Mutations in an antibody Fv modelled against a bacterial ferredoxin

The Fv covered a helical surface of the target, a bacterial ferredoxin, where hydrophobic side chains lay among polar and charged ones. All structures and changes in binding described here were computed, not measured.

Target sequence: MTASKSLSRRTKPVIQALPDPCQSCLQQAEICREQARDAVRLKRFRAAFGLFTTASSLCRHVFSGKEADEPTRLRATECLRQIDIEMATYAELARTLERH

Starting Fv: VH: QVQLVESGGGVVQPGRSLRLSCAASGFTFSKHKMHWVRQAPGKGLEWVAVIRYFGDITYYTDSVKGRFTISRDNSKNTLYLQMNTLRAEDTAVYYCAREGPGGTGGYGPAMDVWGKGTTVTVSS VL: DIQMTQSPSSLSASVGDRVTITCRASQSIYNDLNWYQQKPGKAPKLLIYAADNLESGVPSRFSGSGSGTDFTLTISSLQPEDFATYYCQQMLMLPYTFGGGTKVEIK

Modelled complex:
Amino acid sequence: MTASKSLSRRTKPVIQALPDPCQSCLQQAEICREQARDAVRLKRFRAAFGLFTTASSLCRHVFSGKEADEPTRLRATECLRQIDIEMATYAELARTLERH
Amino acid sequence: QVQLVESGGGVVQPGRSLRLSCAASGFTFSKHKMHWVRQAPGKGLEWVAVIRYFGDITYYTDSVKGRFTISRDNSKNTLYLQMNTLRAEDTAVYYCAREGPGGTGGYGPAMDVWGKGTTVTVSS
Amino acid sequence: DIQMTQSPSSLSASVGDRVTITCRASQSIYNDLNWYQQKPGKAPKLLIYAADNLESGVPSRFSGSGSGTDFTLTISSLQPEDFATYYCQQMLMLPYTFGGGTKVEIK
Repeated sequence: MTASKSLSRRTKPVIQALPDPCQSCLQQAEICREQARDAVRLKRFRAAFGLFTTASSLCRHVFSGKEADEPTRLRATECLRQIDIEMATYAELARTLERH
Repeated sequence: QVQLVESGGGVVQPGRSLRLSCAASGFTFSKHKMHWVRQAPGKGLEWVAVIRYFGDITYYTDSVKGRFTISRDNSKNTLYLQMNTLRAEDTAVYYCAREGPGGTGGYGPAMDVWGKGTTVTVSS
Repeated sequence: DIQMTQSPSSLSASVGDRVTITCRASQSIYNDLNWYQQKPGKAPKLLIYAADNLESGVPSRFSGSGSGTDFTLTISSLQPEDFATYYCQQMLMLPYTFGGGTKVEIK
């Protein structure tokens, strides 16, 4: 991670044994998304976009998993769509704040 | 038939500028993040920059940040790299690369299509 | 930044040999590791994505393994056309990074 400081204690959730690696990737993607939102709150937009990009990469690995079931693939697709919306929203916010 | 073709390389003096182009064909350009990767003579691959689908977000390796600008024109299926304040260490073959898969889904990210490269030489 | 260390930097092997190339990340990258082949004067070509998924059209003698920090590319029976330089790449975290490459030469 290229971030210069710890973003959140929420990066230490209780880790439970998961039935497959795809569910672990989605859990980690959700952690990265929250870290990215914390970075947005601190106006650290480059760090936030890096973290959202990492979350996207984790979601995409679900489709590389041969054992992922259909509900898990659907969750990954929805997660990717939500990340794209969040990134576009925060890119506009960053541009607006830079114009100040 | 998926193809990427770079152009605009050449020999320039330090401190000058060059603009590289990458023409894409055979796929829906606007569904893919696009990258520049360079390779100095006799050296390995170095990632340079990425641009999102509609140009809203860009990211650069530290050594080019502030000097290089990645951009795209989806109506022309073309990726660009504006290289300002060129240095000798920027001498390389520059490749454009498509990030697969396109759109919102698919297997994990990889650079699945590459152009043939265009050579930039920065020398006194 | 995530550093990618490839080993060895070069190797010589005979046709038919089993060749193993390793790649180590400076921190966990999960399965977000790609392998590329580059022949002299040519652009890189994707071989393996997400650590162990073979790209379409790539011969089955190529395989990938590993997760976390330690990854391996294996060529089960080296062929004359496999003379090339091989690069690993992480795409988990910007800036994306390549390993230094492994040149495979035929004895």

Antibody residues are labelled heavy or light and numbered sequentially along each chain, not by an antibody scheme; unlabelled residues belong to the target. Each mutant was built on and compared with the baseline, the best design up to that point.

(1) Relative to the baseline, heavy R52G probably bound far worse. In CDR-H2, the arginine had formed a salt bridge with D84 and rested against M87. Glycine could supply neither interaction, and no reliable complex was obtained.

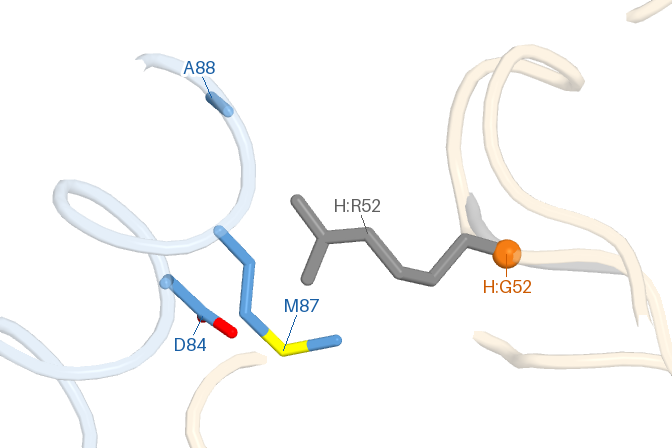
Heavy R52G overlaid on the baseline pose near D84, M87 and A88, with old side chains gray, new ones orange and target residues blue. Each close-up shows one of several predicted models, with close polar atoms joined by dashes; the text counts only contacts that most of the models share.

(2) Engineered into the baseline, heavy G106Y + heavy G108H + light A50L greatly loosened predicted binding. The CDR-H3 backbone at heavy G108 had hydrogen-bonded to that of R60, while heavy G106 grazed R60 and F63, and light A50 grazed H61 and S64. The mutant's placement was uncertain; crowding was plausible, but no single mutation could be blamed.

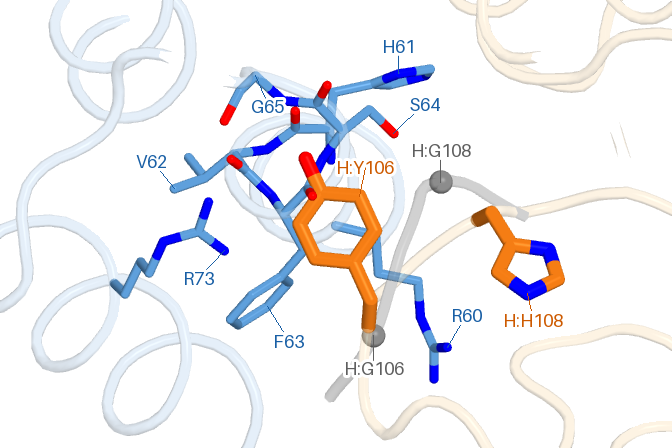
Heavy G106Y + heavy G108H overlaid on the baseline pose beside R60, H61, F63 and S64.

(3) The model suggested that heavy P109E left affinity much lower than before. This CDR-H3 proline had lain against S57 and R60. Although glutamate might seem a natural partner for R60, the mutant found no dependable binding position.

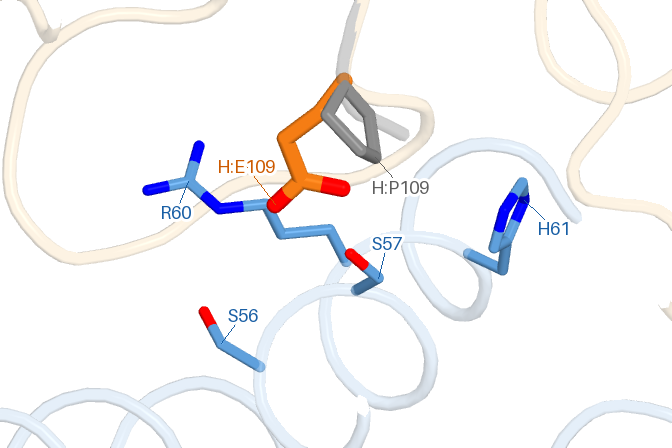
Heavy P109E overlaid on the baseline pose near S57, R60 and H61.

(4) With heavy G103W, binding was expected to decrease sharply. The glycine's backbone had hydrogen-bonded to R60, and the mutant could not be placed reliably. Tryptophan may have been too bulky, or unable to adopt the glycine's conformation in CDR-H3.

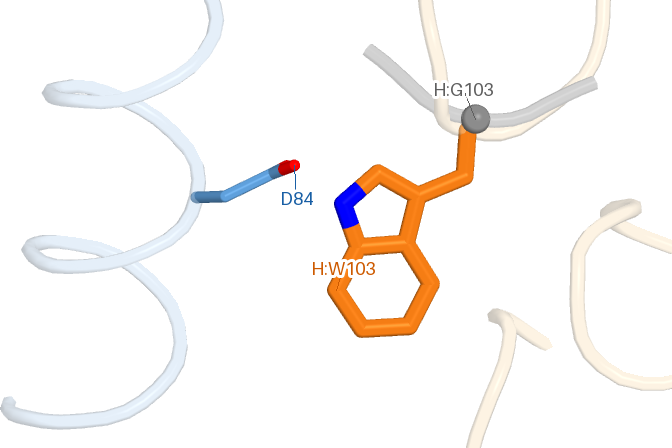
Heavy G103W overlaid on the baseline pose near D84.

(5) Our calculations indicated that heavy I57L disfavored complex formation. Both isomers covered the hydrophobic patch of F49, M87 and A91 from CDR-H2. Heavy R52 and heavy Y59 gained contact with F49, while heavy K65 stopped packing against R46. These shifts did not clearly explain the loss.

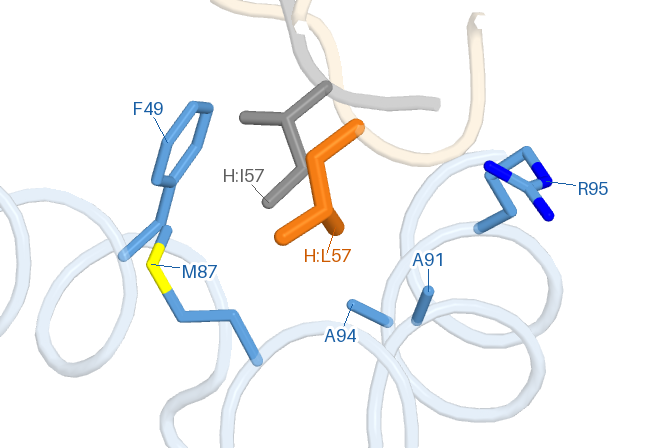
Heavy I57L near F49, M87 and A91.

(6) Against the target, heavy P109V made for a much worse predicted binder. Valine kept the small, nonpolar character of the proline that had met S57 and R60, yet the resulting complex was uncertain. Similar size was apparently not enough.

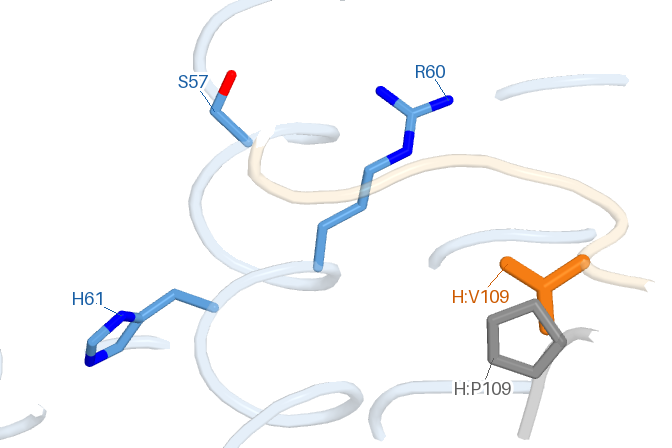
Heavy P109V near S57, R60 and H61.

(7) Light L92Q probably bound far worse than the baseline. The CDR-L3 leucine had nestled against T54 and L58, its backbone hydrogen-bonded to T54. No trustworthy arrangement emerged with glutamine, whose polar amide presumably suited this partly hydrophobic surface poorly.

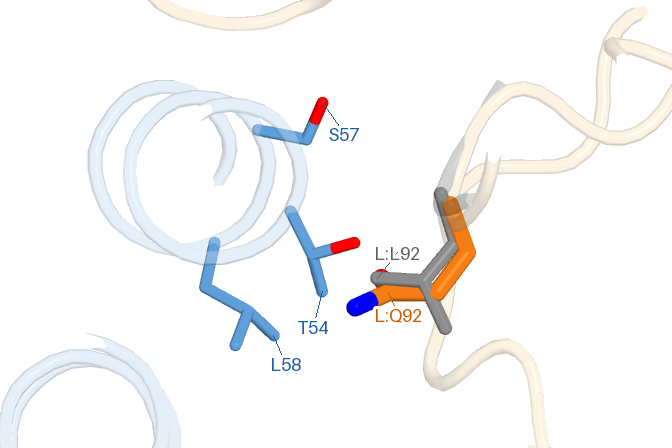
Light L92Q overlaid on the baseline pose beside T54, S57 and L58.

(8) The heavy P109K mutation tightened predicted binding and entered the baseline. Lysine kept proline's contact with S57 and added a hydrogen bond to it, but did not pack against R60. The backbones of heavy G105 and heavy G106 gained hydrogen bonds to R60, and that of light L92 switched from T54 to S57. Lysine's reach and a resettled loop may explain why it helped where glutamate and valine had not.

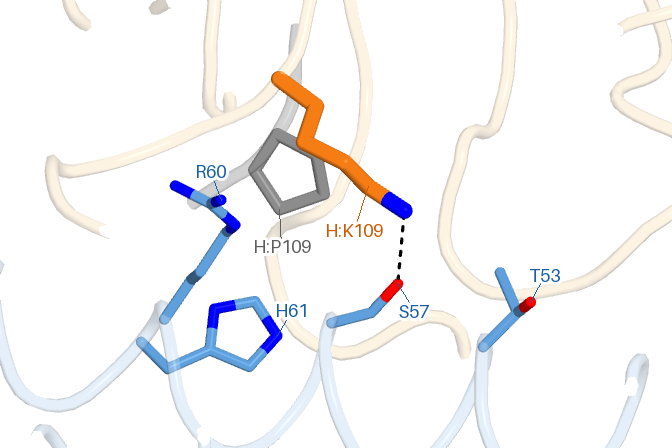
Heavy P109K near T53, S57, R60 and H61.

(9) According to the model, light D32S left affinity far lower. The CDR-L1 aspartate had touched and hydrogen-bonded to H61. Serine, shorter and uncharged, may have been unable to replace it, and the mutant had no well-defined position on the target.

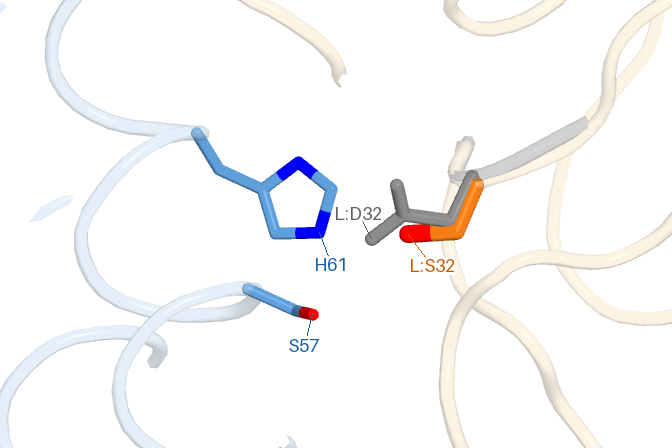
Light D32S overlaid on the baseline pose near S57 and H61.

(10) With heavy G106I + light A51G + light L92F, binding was expected to increase, and all three mutations were carried forward. Light F92 retained the T54 and L58 contacts and the backbone bond to S57, against which it now also packed. Heavy I106 only brushed R60, and light residue 51 made no consistent contact in either form. The heavy D56 backbone gained a hydrogen bond to R95, but heavy residues 103, 105 and 106 lost theirs to R60. Heavy K109 gave up its bond to S57 and approached the similarly charged R60. Broader aromatic packing was a plausible benefit, though no mutant isolated it.

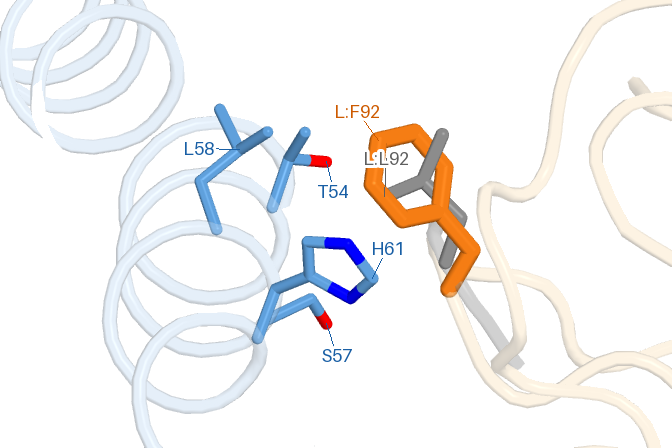
Light L92F near T54, S57, L58 and H61.

(11) In the calculations, heavy I106P favored complex formation, and it joined the baseline. Whereas isoleucine had only skimmed R60, proline lay against F63. Light Y96 gained contact with T53, while the heavy D56 bond to R95 and the packing of light N31 against H61 disappeared. Proline's ring probably complemented the aromatic side chain and may have stiffened CDR-H3.

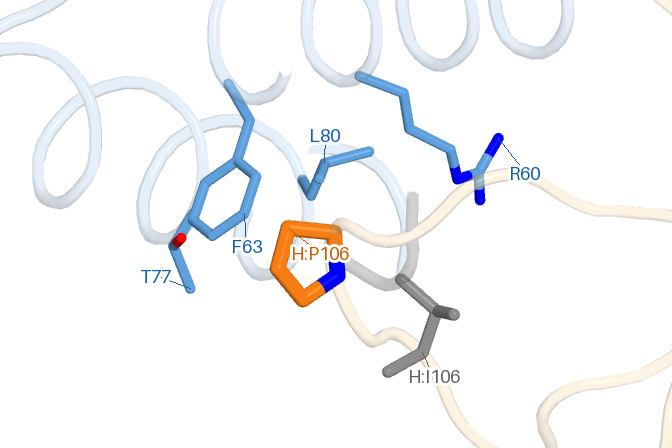
Heavy I106P near R60, F63, T77 and L80.

(12) Heavy D56W + heavy G105E + light D32S made for a far poorer predicted binder. In CDR-H2, tryptophan exchanged the aspartate's A91 contact for one with R95. Heavy residue 105 lost its faint contact with R60 and L80, as did light residue 32 with S57. Light D32S had already been unfavorable alone, but its share here was unresolved.

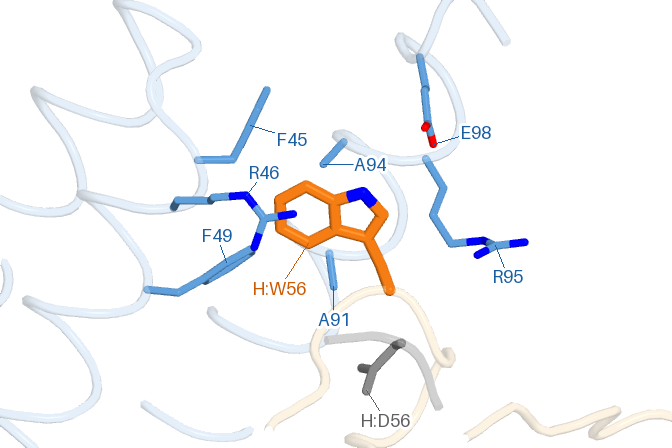
Heavy D56W near F49, A91 and R95.

(13) Relative to the baseline, heavy Y53F + heavy G105I + light L94F probably bound much worse. Light F94 met T53 as leucine had, while heavy residue 53 lost its marginal contact with D84, and heavy residue 105 with R60 and L80. Heavy Y107 gained S64, but heavy T104 left D84, light Y96 left T53, and heavy K33 moved away from R60. The loss could not be assigned to one mutation.

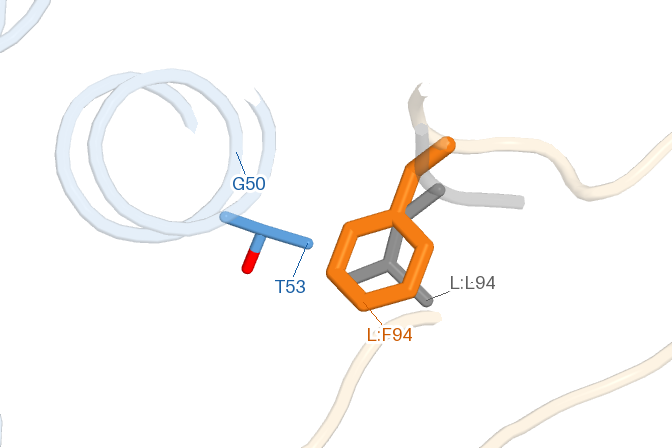
Light L94F near G50 and T53.

(14) Introduced together, heavy R52F + heavy I57L + heavy G102S loosened predicted binding. Heavy F52 packed against F49, M87 and A88 but forfeited the D84 salt bridge. Heavy L57 covered the same patch as isoleucine, and heavy residue 102 still had no stable contact. Heavy V50, heavy F54 and heavy D56 gained F49, A88 and R95, respectively, while the heavy Y60 backbone lost its bond to R46. The extra packing, and less like-charge proximity at R60, apparently did not compensate.

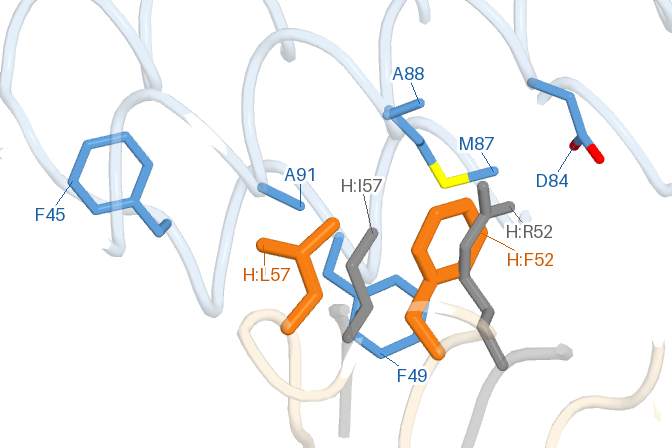
Heavy R52F + heavy I57L near F49, D84, M87 and A91.

(15) The model suggested that heavy R52Y left affinity far below the baseline. Tyrosine kept the M87 contact and hydrogen-bonded to T53, while light Y30 gained a hydrogen bond to Q28. The D84 salt bridge was lost, as with glycine and phenylalanine, suggesting that this site needed the positive charge.

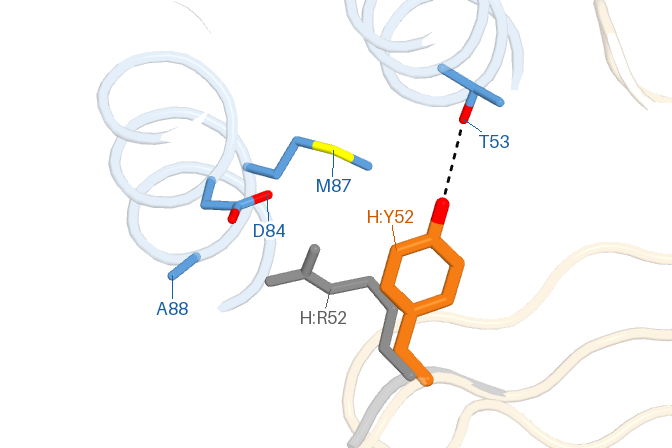
Heavy R52Y near T53, D84 and M87.

(16) With heavy K109Y, binding was expected to decrease. Tyrosine still rested against R60, bonded to its backbone and removed lysine's like charge. However, heavy Y107 traded F63 for L80, heavy T104 left D84, and light Y96 left T53. Disturbing these neighbors may have cost more than the local gains returned.

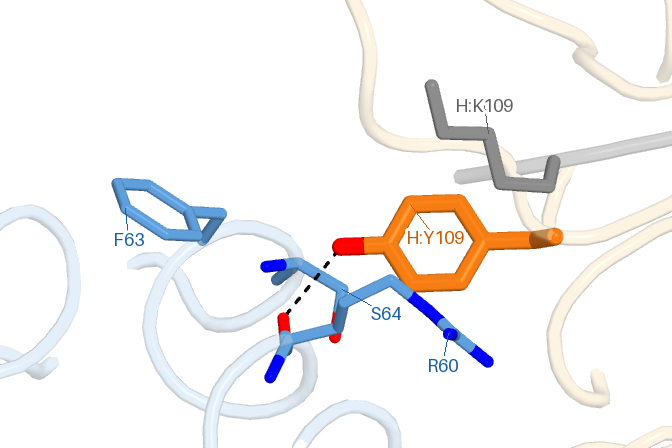
Heavy K109Y near R60, F63 and S64.

(17) Our calculations indicated that heavy Y59R + heavy P106N + light F92H strongly disfavored complex formation. Heavy Y59 had packed against and hydrogen-bonded to R46, heavy P106 had met F63, and light F92 had covered T54, S57 and L58. The mutant could not be positioned reliably. Repulsion from R46 and poorer nonpolar packing were both plausible, but were not separated.

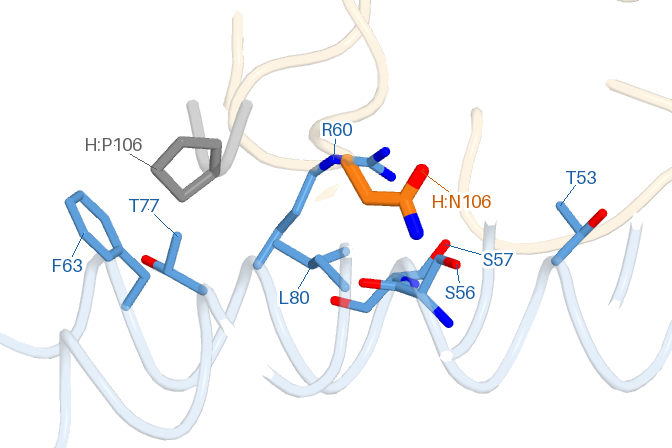
Heavy P106N overlaid on the baseline pose near R60, F63 and L80.

The best design overall was mutant 11, which differed from the start by heavy G106P + heavy P109K + light A51G + light L92F. It was predicted to bind far better than the starting Fv, with a confidently modelled interface.

Final Fv: VH: QVQLVESGGGVVQPGRSLRLSCAASGFTFSKHKMHWVRQAPGKGLEWVAVIRYFGDITYYTDSVKGRFTISRDNSKNTLYLQMNTLRAEDTAVYYCAREGPGGTGPYGKAMDVWGKGTTVTVSS VL: DIQMTQSPSSLSASVGDRVTITCRASQSIYNDLNWYQQKPGKAPKLLIYAGDNLESGVPSRFSGSGSGTDFTLTISSLQPEDFATYYCQQMFMLPYTFGGGTKVEIK

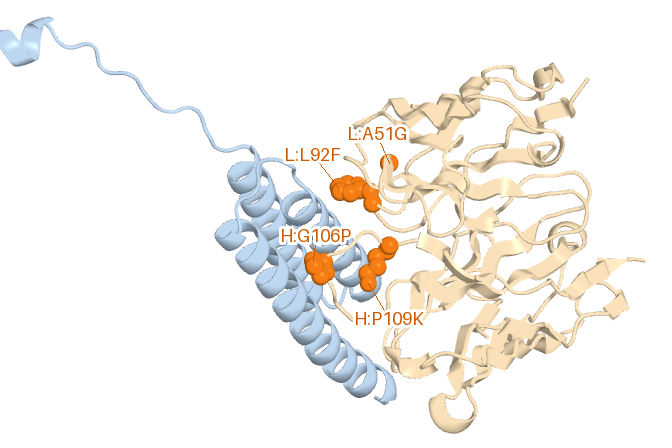
The final complex, with the target pale blue, the Fv pale orange and side chains that differ from the start as orange spheres.

Overall, the predictions favored a positive partner for D84 at heavy R52, next to the branched hydrophobic heavy I57 on F49, M87 and A91. They favored proline at heavy 106 against F63, and a large nonpolar side chain at light 92 over T54, S57 and L58. Lysine was the best residue tried at heavy 109, despite its proximity to R60. The best design also engaged R46 through heavy Y59, heavy Y60 and a heavy D62 salt bridge, H61 and S64 through light N31, and T53 through light L94 and light Y96, although these were not tested singly.

The predictions argued against uncharged replacements at heavy 52, leucine at heavy 57, glutamine at light 92 and serine at light 32. Enlarging the CDR-H3 glycines at heavy 103, 105 and 108 also fared badly, though only the first was tested alone. An added hydrogen bond or a removed like charge did not ensure better predicted binding when other contacts were given up.